# Interface edits in a nanobody against a Dyadobacter DUF7683 protein

The starting design is a 113-residue nanobody (VHH) modelled against strands and adjoining loops of a DUF7683 domain-containing protein from Dyadobacter. All structures and binding outcomes here are computed rather than measured.

Target sequence: MKIKRVIFVYDKTNEDLIDEILIDISIESLKSIFTPYEDDPNLIMSYDITEEQTSQLQLFKSIDFDFLNNIYQMECYQE

Starting design: EVQLVESGGGVVQPGGSLRLSCVASRITISRRSMAWYRQTPGNQRDWLATINALGHGVYADSVKGRFTVSRDNAKNTVYLQMNSLRPEDTALYYCRDGYYGYWGQGTLVTVSS

Predicted structure:
């Protein structure tokens, strides 16, 4: 199973998806940033990104987070 | 209060098809991943597929190419299209929301000749 990690960016007001940011990050690094849901050990589900995660995520990609205007979620695709 | 209700299970012959539905109430699924699992007696629930908020599916190797997950956000519903069914697909099928961890009650699929 091959998984690509992506951050979905939503406009907070109208809830439209406005961007997708591919991020090259291992499952081990993701587990250090996010706590997996009990039944989702491989972090396949959606995870909210809050200000708490930003410093660690920026080690892997330079991202200008704007939490006043946007919602960010960690997502994935299968190749 | 929050409910996920699976339906569409039944008895089908090997090689047949079924389409399962999962209707959510009291939560909106439109920006959430949703997942399908199945369970046989005496075993843990097995993850089958997850559909992300844009409708892209991620599949376990055991079902990839045979099962397709989809969503209709206007109806607050996710689907699992199951093709080329085998006796080993006999199980209780559950949906799960990808954020709060709510589960449905399950719908039974029996694949038998």
């Amino acid at each position: 199973m091959k998984i690509k990690r992506v951050i979905f960016v939503y406009d907070k007001t109208n809830e439209d998806l406005i961007d997708e940011i591919l991020i090259d990050i291992s499952i081990e690094s993701l587990k250090s940033i996010f706590t997996p849901y009990e039944d989702d050990p491989n972090l396949i589900m959606s995870y909210d990104i809050t200000e708490e995660q930003t410093s660690q995520l920026q080690l892997f990609k330079s991202i200008d987070f704007d939490f006043l205007n946007n919602i960010y979620q960690m997502e994935c695709y299968q190749e | 209060e929050v409910q996920l209700v699976e339906s569409g299970g039944g008895v089908v012959q090997p090689g047949g098809s079924l389409r399962l539905s999962c209707v959510a109430s009291r939560i909106t699924i439109s920006r959430r991943s949703m997942a399908w699992y199945r369970q046989t007696p005496g075993n843990q629930r097995d993850w089958l597929a997850t559909i992300n908020a844009l409708g892209h599916g991620v599949y376990a190797d055991s079902v990839k190419g045979r099962f397709t997950v989809s969503r209709d956000n206007a109806k607050n519903t996710v689907y699992l299209q199951m093709n080329s069914l085998r006796p080993e697909d006999t199980a209780l099928y559950y949906c799960r929301d990808g954020y709060y961890g709510y589960w449905g009650q399950g719908t039974l699929v029996t694949v038998s000749s």

Numbering is sequential along each chain and follows no antibody scheme. The binder's CDR2 lies against target strand residues F8, C76, Y77 and Q78. In CDR1, R31 forms a salt bridge with target E15, and S33 hydrogen-bonds to target S46. CDR3 and the framework cover target loop residues D39, M45 and D48. This design is the first lead.

## Round 1: L54F/H56N/R96F

In CDR2, L54 rests on target F8 and L17, and H56 on target Y77, while R96 in CDR3 meets target M45. The predicted effect of L54F/H56N/R96F on affinity is detrimental, so the starting design stays. The new residues keep those partners and F54 adds target Y10, but binder N52 loses target F8 and C76, and binder Y99 stops packing against target D48. These losses may explain the result, though no edit is isolated.

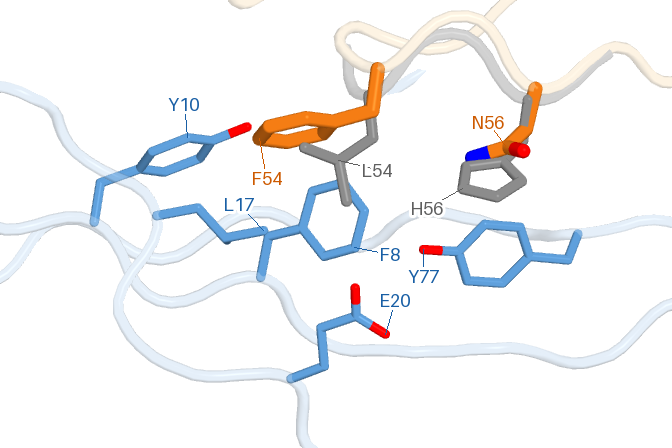
L54F and H56N near target F8, Y10, L17 and Y77, with old side chains gray, new ones orange and target residues blue. Throughout, dashed lines are the polar contacts of just the one model drawn; some don't hold up in repeat predictions, and the text doesn't count them.

## Round 2: S30K/H56R/G57P

S30 in CDR1 has no stable partner, while in CDR2, H56 leans on target Y77 and G57 grazes target Q78. Introducing S30K/H56R/G57P is predicted to raise binding, and this design becomes the current lead. K30 stays free, R56 adds a salt bridge to target E20, and P57 forms a main-chain hydrogen bond with target Q78. Binder G98 gains a similar bond to target S46. The contacts suggest that the benefit arises in CDR2, but the edits are not separated here.

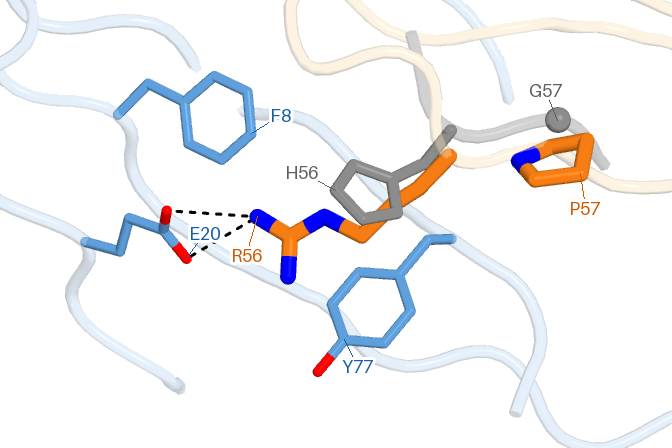
H56R and G57P with target F8, E20 and Y77.

## Round 3: D97E

D97 in CDR3 makes no lasting contact with the target. With D97E, the binder is expected to bind much as before, and the edit is not kept. E97 also finds no partner, so a longer side chain of the same charge probably changes little.

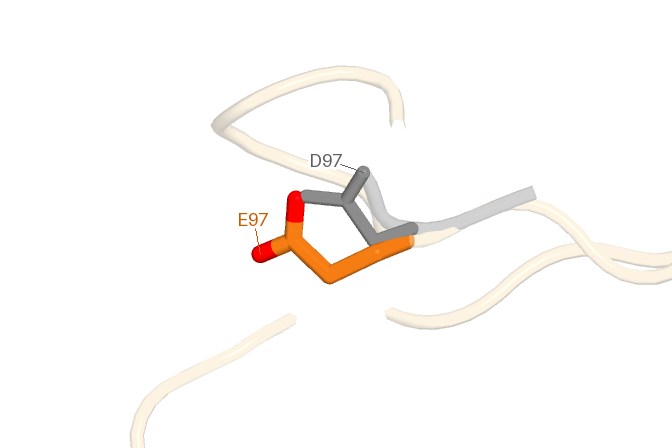
D97E, with no target residue near enough to draw.

## Round 4: V58Q

V58 in CDR2 nestles among target I3, I44, Y77 and Q78. The computed effect of V58Q on affinity is strongly detrimental, and the current lead stands. The variant cannot be placed reliably on the target. A plausible cause is the cost of burying a polar amide in a largely hydrophobic patch.

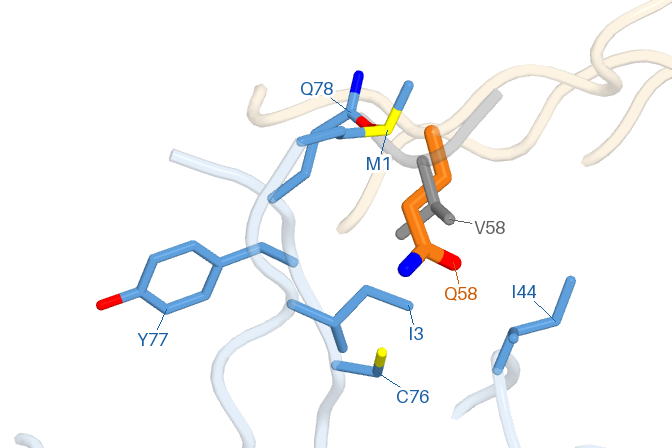
V58Q among target I3, I44, Y77 and Q78.

## Round 5: N52L

N52 in CDR2 touches target F8 and hydrogen-bonds to the backbone of target C76. Introducing N52L is predicted to lower binding sharply, so N52 stays. No dependable binding arrangement emerges. Leucine is similar in size, but its side chain cannot hydrogen-bond, which suggests that the amide matters.

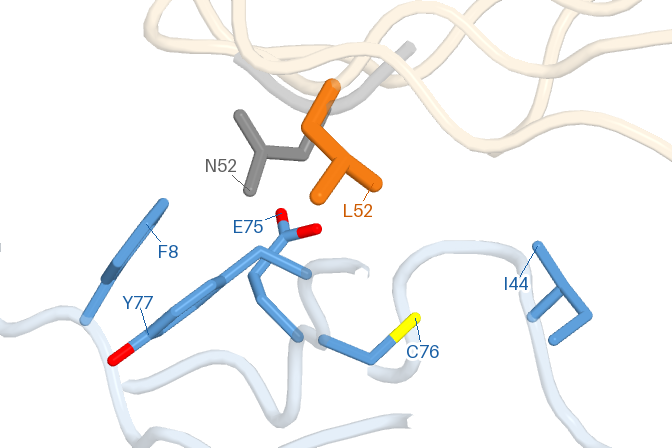
N52L beside target F8, E75 and C76.

## Round 6: S33D

S33 in CDR1 lies against target M45 and hydrogen-bonds to target S46 through both backbone and side chain. With S33D, the binder is expected to bind far less avidly, and the edit is dropped. D33 keeps only part of that bonding and sits near target E75, while binder G98 loses its bond to target S46. Repulsion between the neighbouring carboxylates is a likely cause.

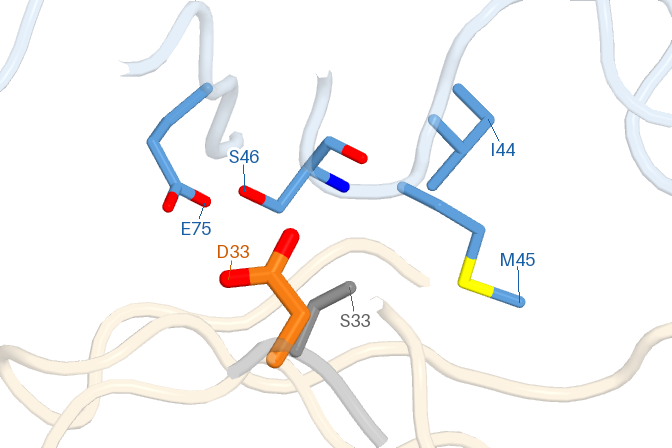
S33D with target M45, S46 and E75.

## Round 7: R32Y/V58M/G98W

R32 in CDR1 brushes target S46 and Q73, V58 in CDR2 fills the patch at target I3 and I44, and G98 in CDR3 bonds to the backbone of target S46. The predicted effect of R32Y/V58M/G98W on affinity is severely detrimental, and none is kept. Y32 has no stable partner, M58 loses both isoleucines, and W98 trades the backbone bond for contact with target M45. Binder S33 also loses its bonds to target S46. Added bulk may displace the loops, but the share of each edit is unknown.

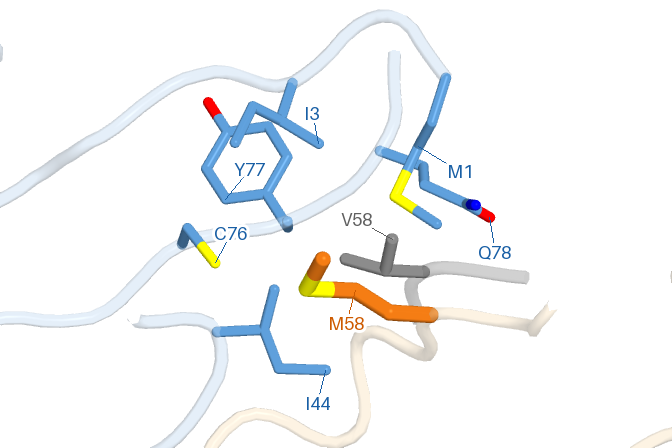
V58M among target I3, I44, C76, Y77 and Q78.

## Round 8: R56H

R56 in CDR2 pairs with target E20 and rests on target Y77. Introducing R56H, which restores the starting residue, is predicted to lower binding, so R56 remains. H56 keeps the tyrosine contact without the salt bridge. Arginine's reach, flexibility or charge may suit this site better than a short, mostly neutral ring.

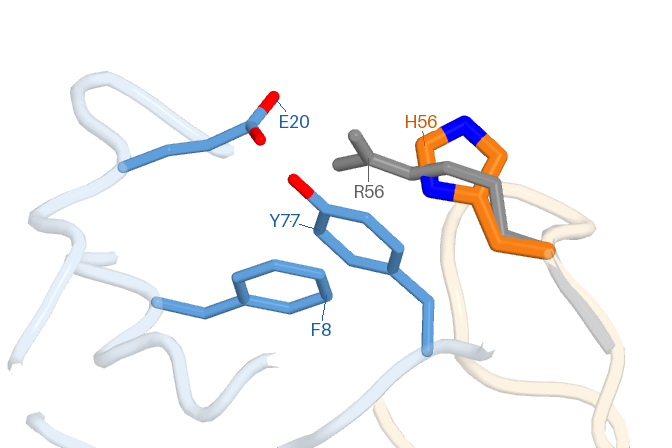
R56H near target F8, E20 and Y77.

## Round 9: S33I/V58Y/Y99K

S33 in CDR1 bonds to target S46, V58 in CDR2 sits by target I3 and I44, and Y99 in CDR3 hydrogen-bonds to target D48. With S33I/V58Y/Y99K, the modelled binder binds far less avidly, and the current lead is unchanged. I33 makes no hydrogen bonds to the target, Y58 keeps valine's partners and adds target C76, and K99 only skims the surface. Binder N52 loses its bond to target C76. Crowding at position 33 or 58 is plausible, though neither is isolated.

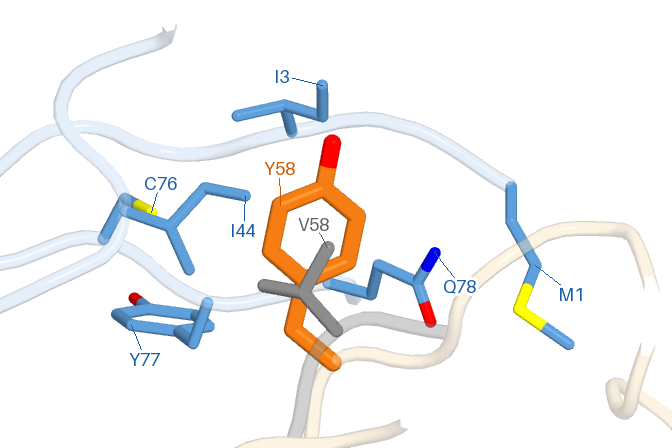
V58Y with target I3, I44, C76, Y77 and Q78.

## Round 10: N52S

N52S shortens the CDR2 side chain that reaches target F8 and the backbone of target C76. Its predicted effect on affinity is strongly detrimental, and it is discarded. S52 only grazes target E75 and C76, and a new backbone bond from binder A53 to target E75 does not compensate. Polarity seems insufficient without asparagine's reach.

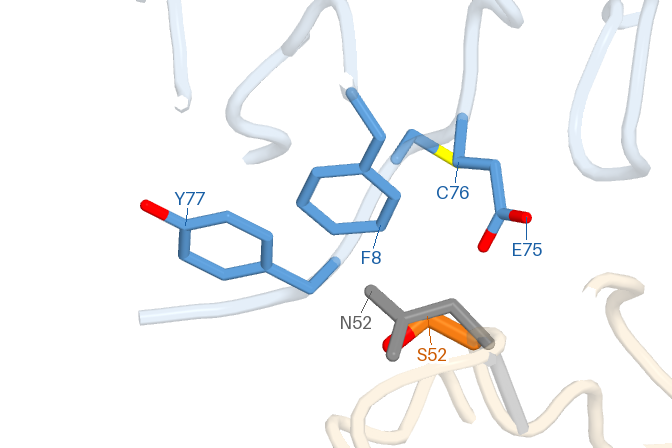
N52S beside target F8, E75 and C76.

## Round 11: P57L

P57 in CDR2 shares a main-chain hydrogen bond with target Q78. Introducing P57L is expected to lower binding, so proline stays. L57 makes the same bond, leaving the result unexplained by contacts. Proline's ring may help by holding the backbone in its bound shape.

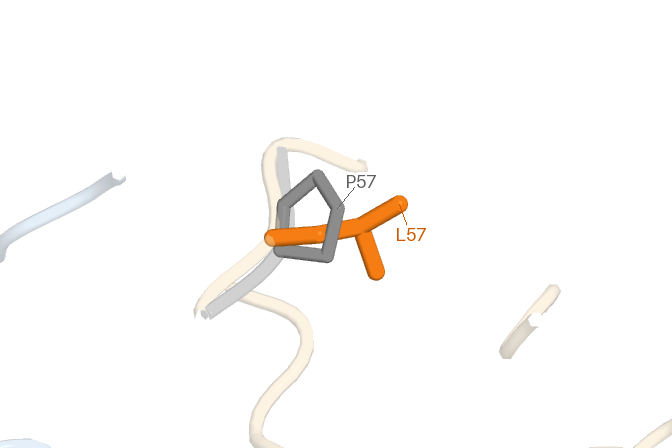
P57L, with no target residue within drawing range.

## Round 12: R56Y

R56Y replaces the CDR2 arginine that contacts target E20 and Y77. With this edit, the binder is predicted to bind less avidly, and the current lead stands. Y56 still meets target Y77, but the salt bridge goes and binder A53 leaves target F8. As with histidine, a rigid ring may fit less well than a flexible polar chain.

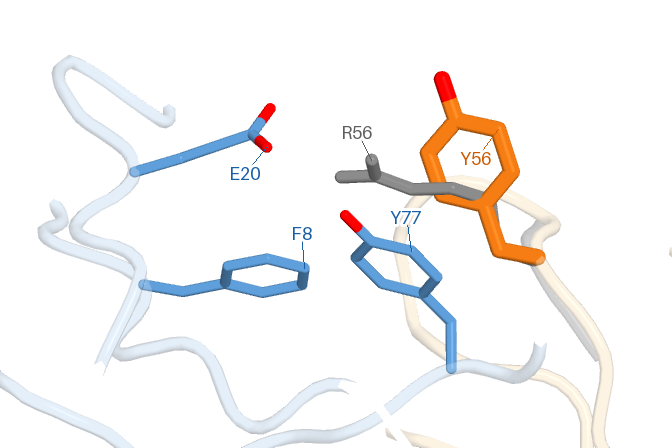
R56Y near target F8, E20 and Y77.

## Round 13: Y99K

Y99 in CDR3 lies against target D48 and hydrogen-bonds to it. The computed effect of Y99K on affinity is beneficial, and the edit joins the current lead. K99 forms a salt bridge with target D48, and its backbone bonds to target Y37. Binder R31 also regains a backbone bond to target Q73. Charge pairing probably drives the gain, which the accompanying edits apparently masked in round 9.

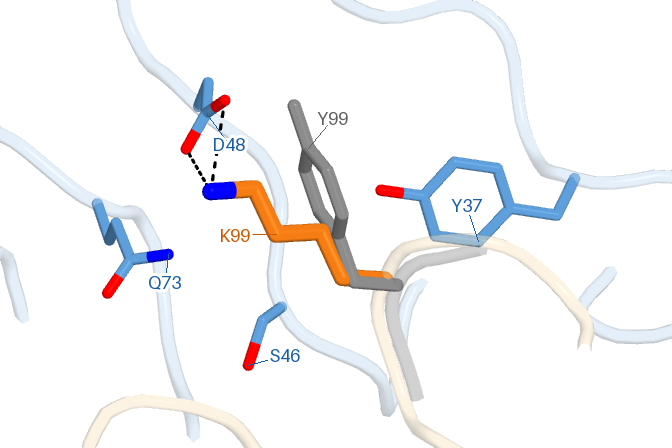
Y99K with target Y37, S46, D48 and Q73.

## Round 14: N52Y

N52 in CDR2 now touches target F8 and E75 while bonding to target C76. Introducing N52Y is predicted to lower binding greatly, and the edit is rejected. The variant has no reliable placement from which to read contacts. Together with leucine and serine, tyrosine suggests that this site needs both the size and the bonding geometry of asparagine.

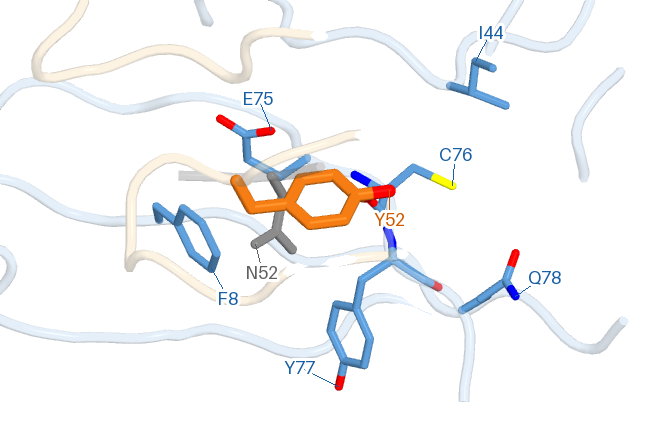
N52Y among target F8, E75, C76 and Y77.

## Round 15: G98F

G98 in CDR3 pairs its backbone with that of target S46. With G98F, the binder is expected to bind much less avidly, so glycine remains. F98 reaches target Y37, D39 and M45, but binder positions 98 and 33 both lose their backbone bonds to target S46. As with tryptophan in round 7, a large ring may pry the main chains apart.

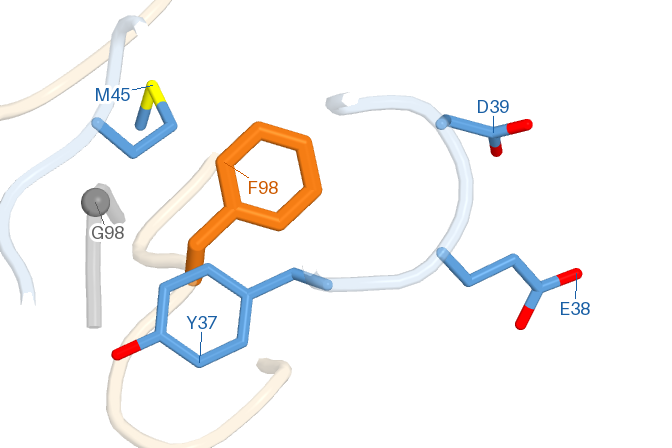
G98F against target Y37, E38, D39 and M45.

## Round 16: R56Q

In the current lead, R56 in CDR2 rests on target Y77 but shows no salt bridge to target E20. Little or no effect on affinity is expected from R56Q, and arginine is retained. Q56 keeps the same contact. Positive charge therefore appears dispensable in this background, where a flexible polar side chain may be enough.

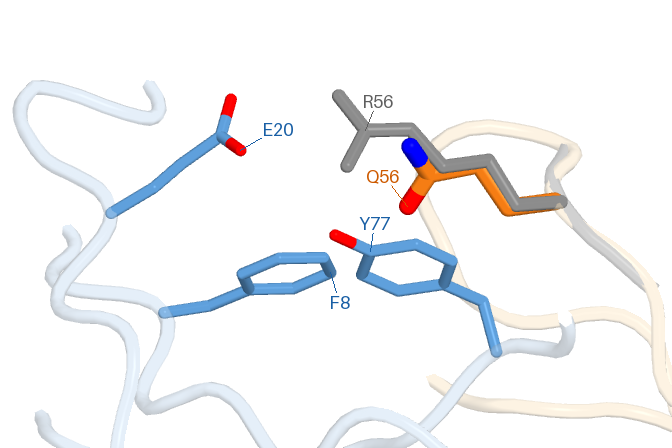
R56Q near target F8, E20 and Y77.

## Round 17: P57G

P57G restores the starting residue where the CDR2 backbone bonds to target Q78. Introducing it is predicted to lower binding steeply, so P57 stays. G57 loses the bond, and binder N52 and A53 both lose contact with target F8. Glycine's freedom probably loosens this stretch of CDR2, consistent with the milder predicted loss for leucine.

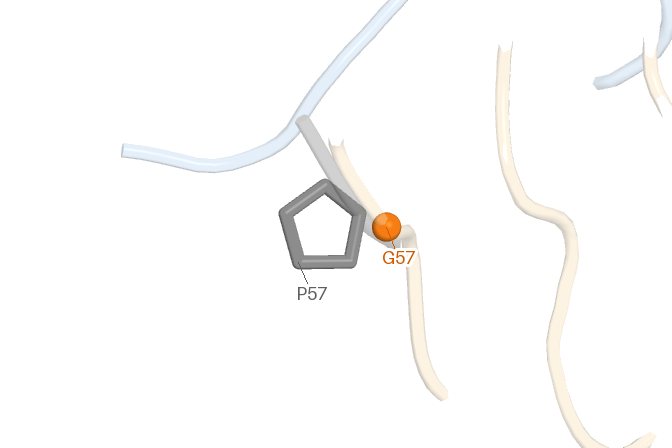
P57G, with no target residue close enough to show.

## Round 18: S33A

S33A removes the hydroxyl from the CDR1 serine that touches target M45 and bonds to target S46. With this edit, the binder is predicted to bind more avidly, and the design becomes the current lead. A33 keeps the methionine contact and the backbone bond, while binder A53 gains a backbone bond to target E75. The hydroxyl's bonds may not have repaid the cost of removing it from water, whereas a methyl group suits a nonpolar neighbour.

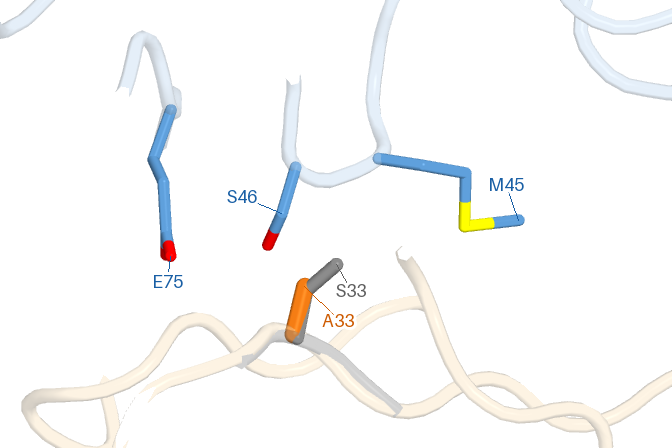
S33A beside target M45, S46 and E75.

## Round 19: R32H/K99Y/Y100L

R32 in CDR1 grazes target S46 and E75. In CDR3, K99 engages target Y37 and D48, and Y100 has no stable partner. The predicted effect of R32H/K99Y/Y100L on affinity is about neutral, and the current lead stands. H32 and L100 remain peripheral, and Y99 exchanges the salt bridge for a hydrogen bond and packing. New contacts from binder K30 to target N14 and D16 may offset the loss of K99, but the edits cannot be separated.

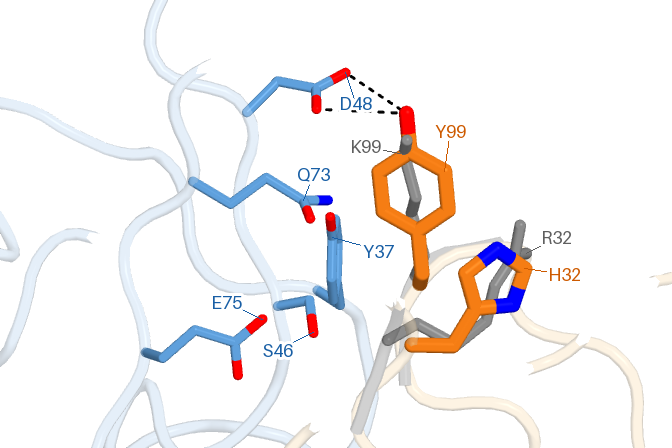
K99Y and R32H with target Y37, S46, D48 and E75.

## The final design and what the target favors

The best design overall comes from round 18. It carries S30K/S33A/H56R/G57P/Y99K, has a confidently modelled interface and is predicted to bind far better than the start.

Final sequence: EVQLVESGGGVVQPGGSLRLSCVASRITIKRRAMAWYRQTPGNQRDWLATINALGRPVYADSVKGRFTVSRDNAKNTVYLQMNSLRPEDTALYYCRDGKYGYWGQGTLVTVSS

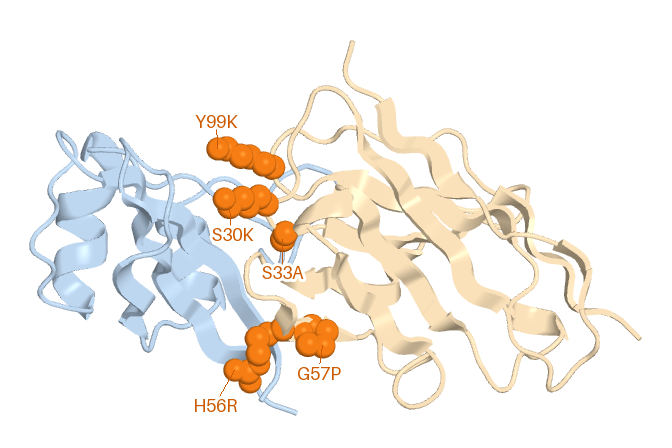
The final complex, with the target pale blue, the binder pale orange and side chains that differ from the start as orange spheres.

The predictions favor a firmly shaped CDR2 along target C76 to Q78. On the binder, that means asparagine at 52 to bond to the target backbone, proline at 57 and a compact, hydrophobic valine at 58. Position 56 accepts arginine or glutamine against target Y77 and fares less well with aromatic rings.

Around target M45 and S46, they favor small binder residues, A33 and G98, that preserve backbone hydrogen bonds. Lysine is preferred at binder position 99, opposite target D48. Binder R31 and R96 also pair with acids, target E15 and D39, although neither is tested alone, and nor is K30.

The changes to avoid, by these predictions, are replacing binder N52 or placing glycine at 57, glutamine at 58, an acid at 33 or a large ring at 98. Extra side-chain contact is not favored when it costs hydrogen bonds to the target's backbone.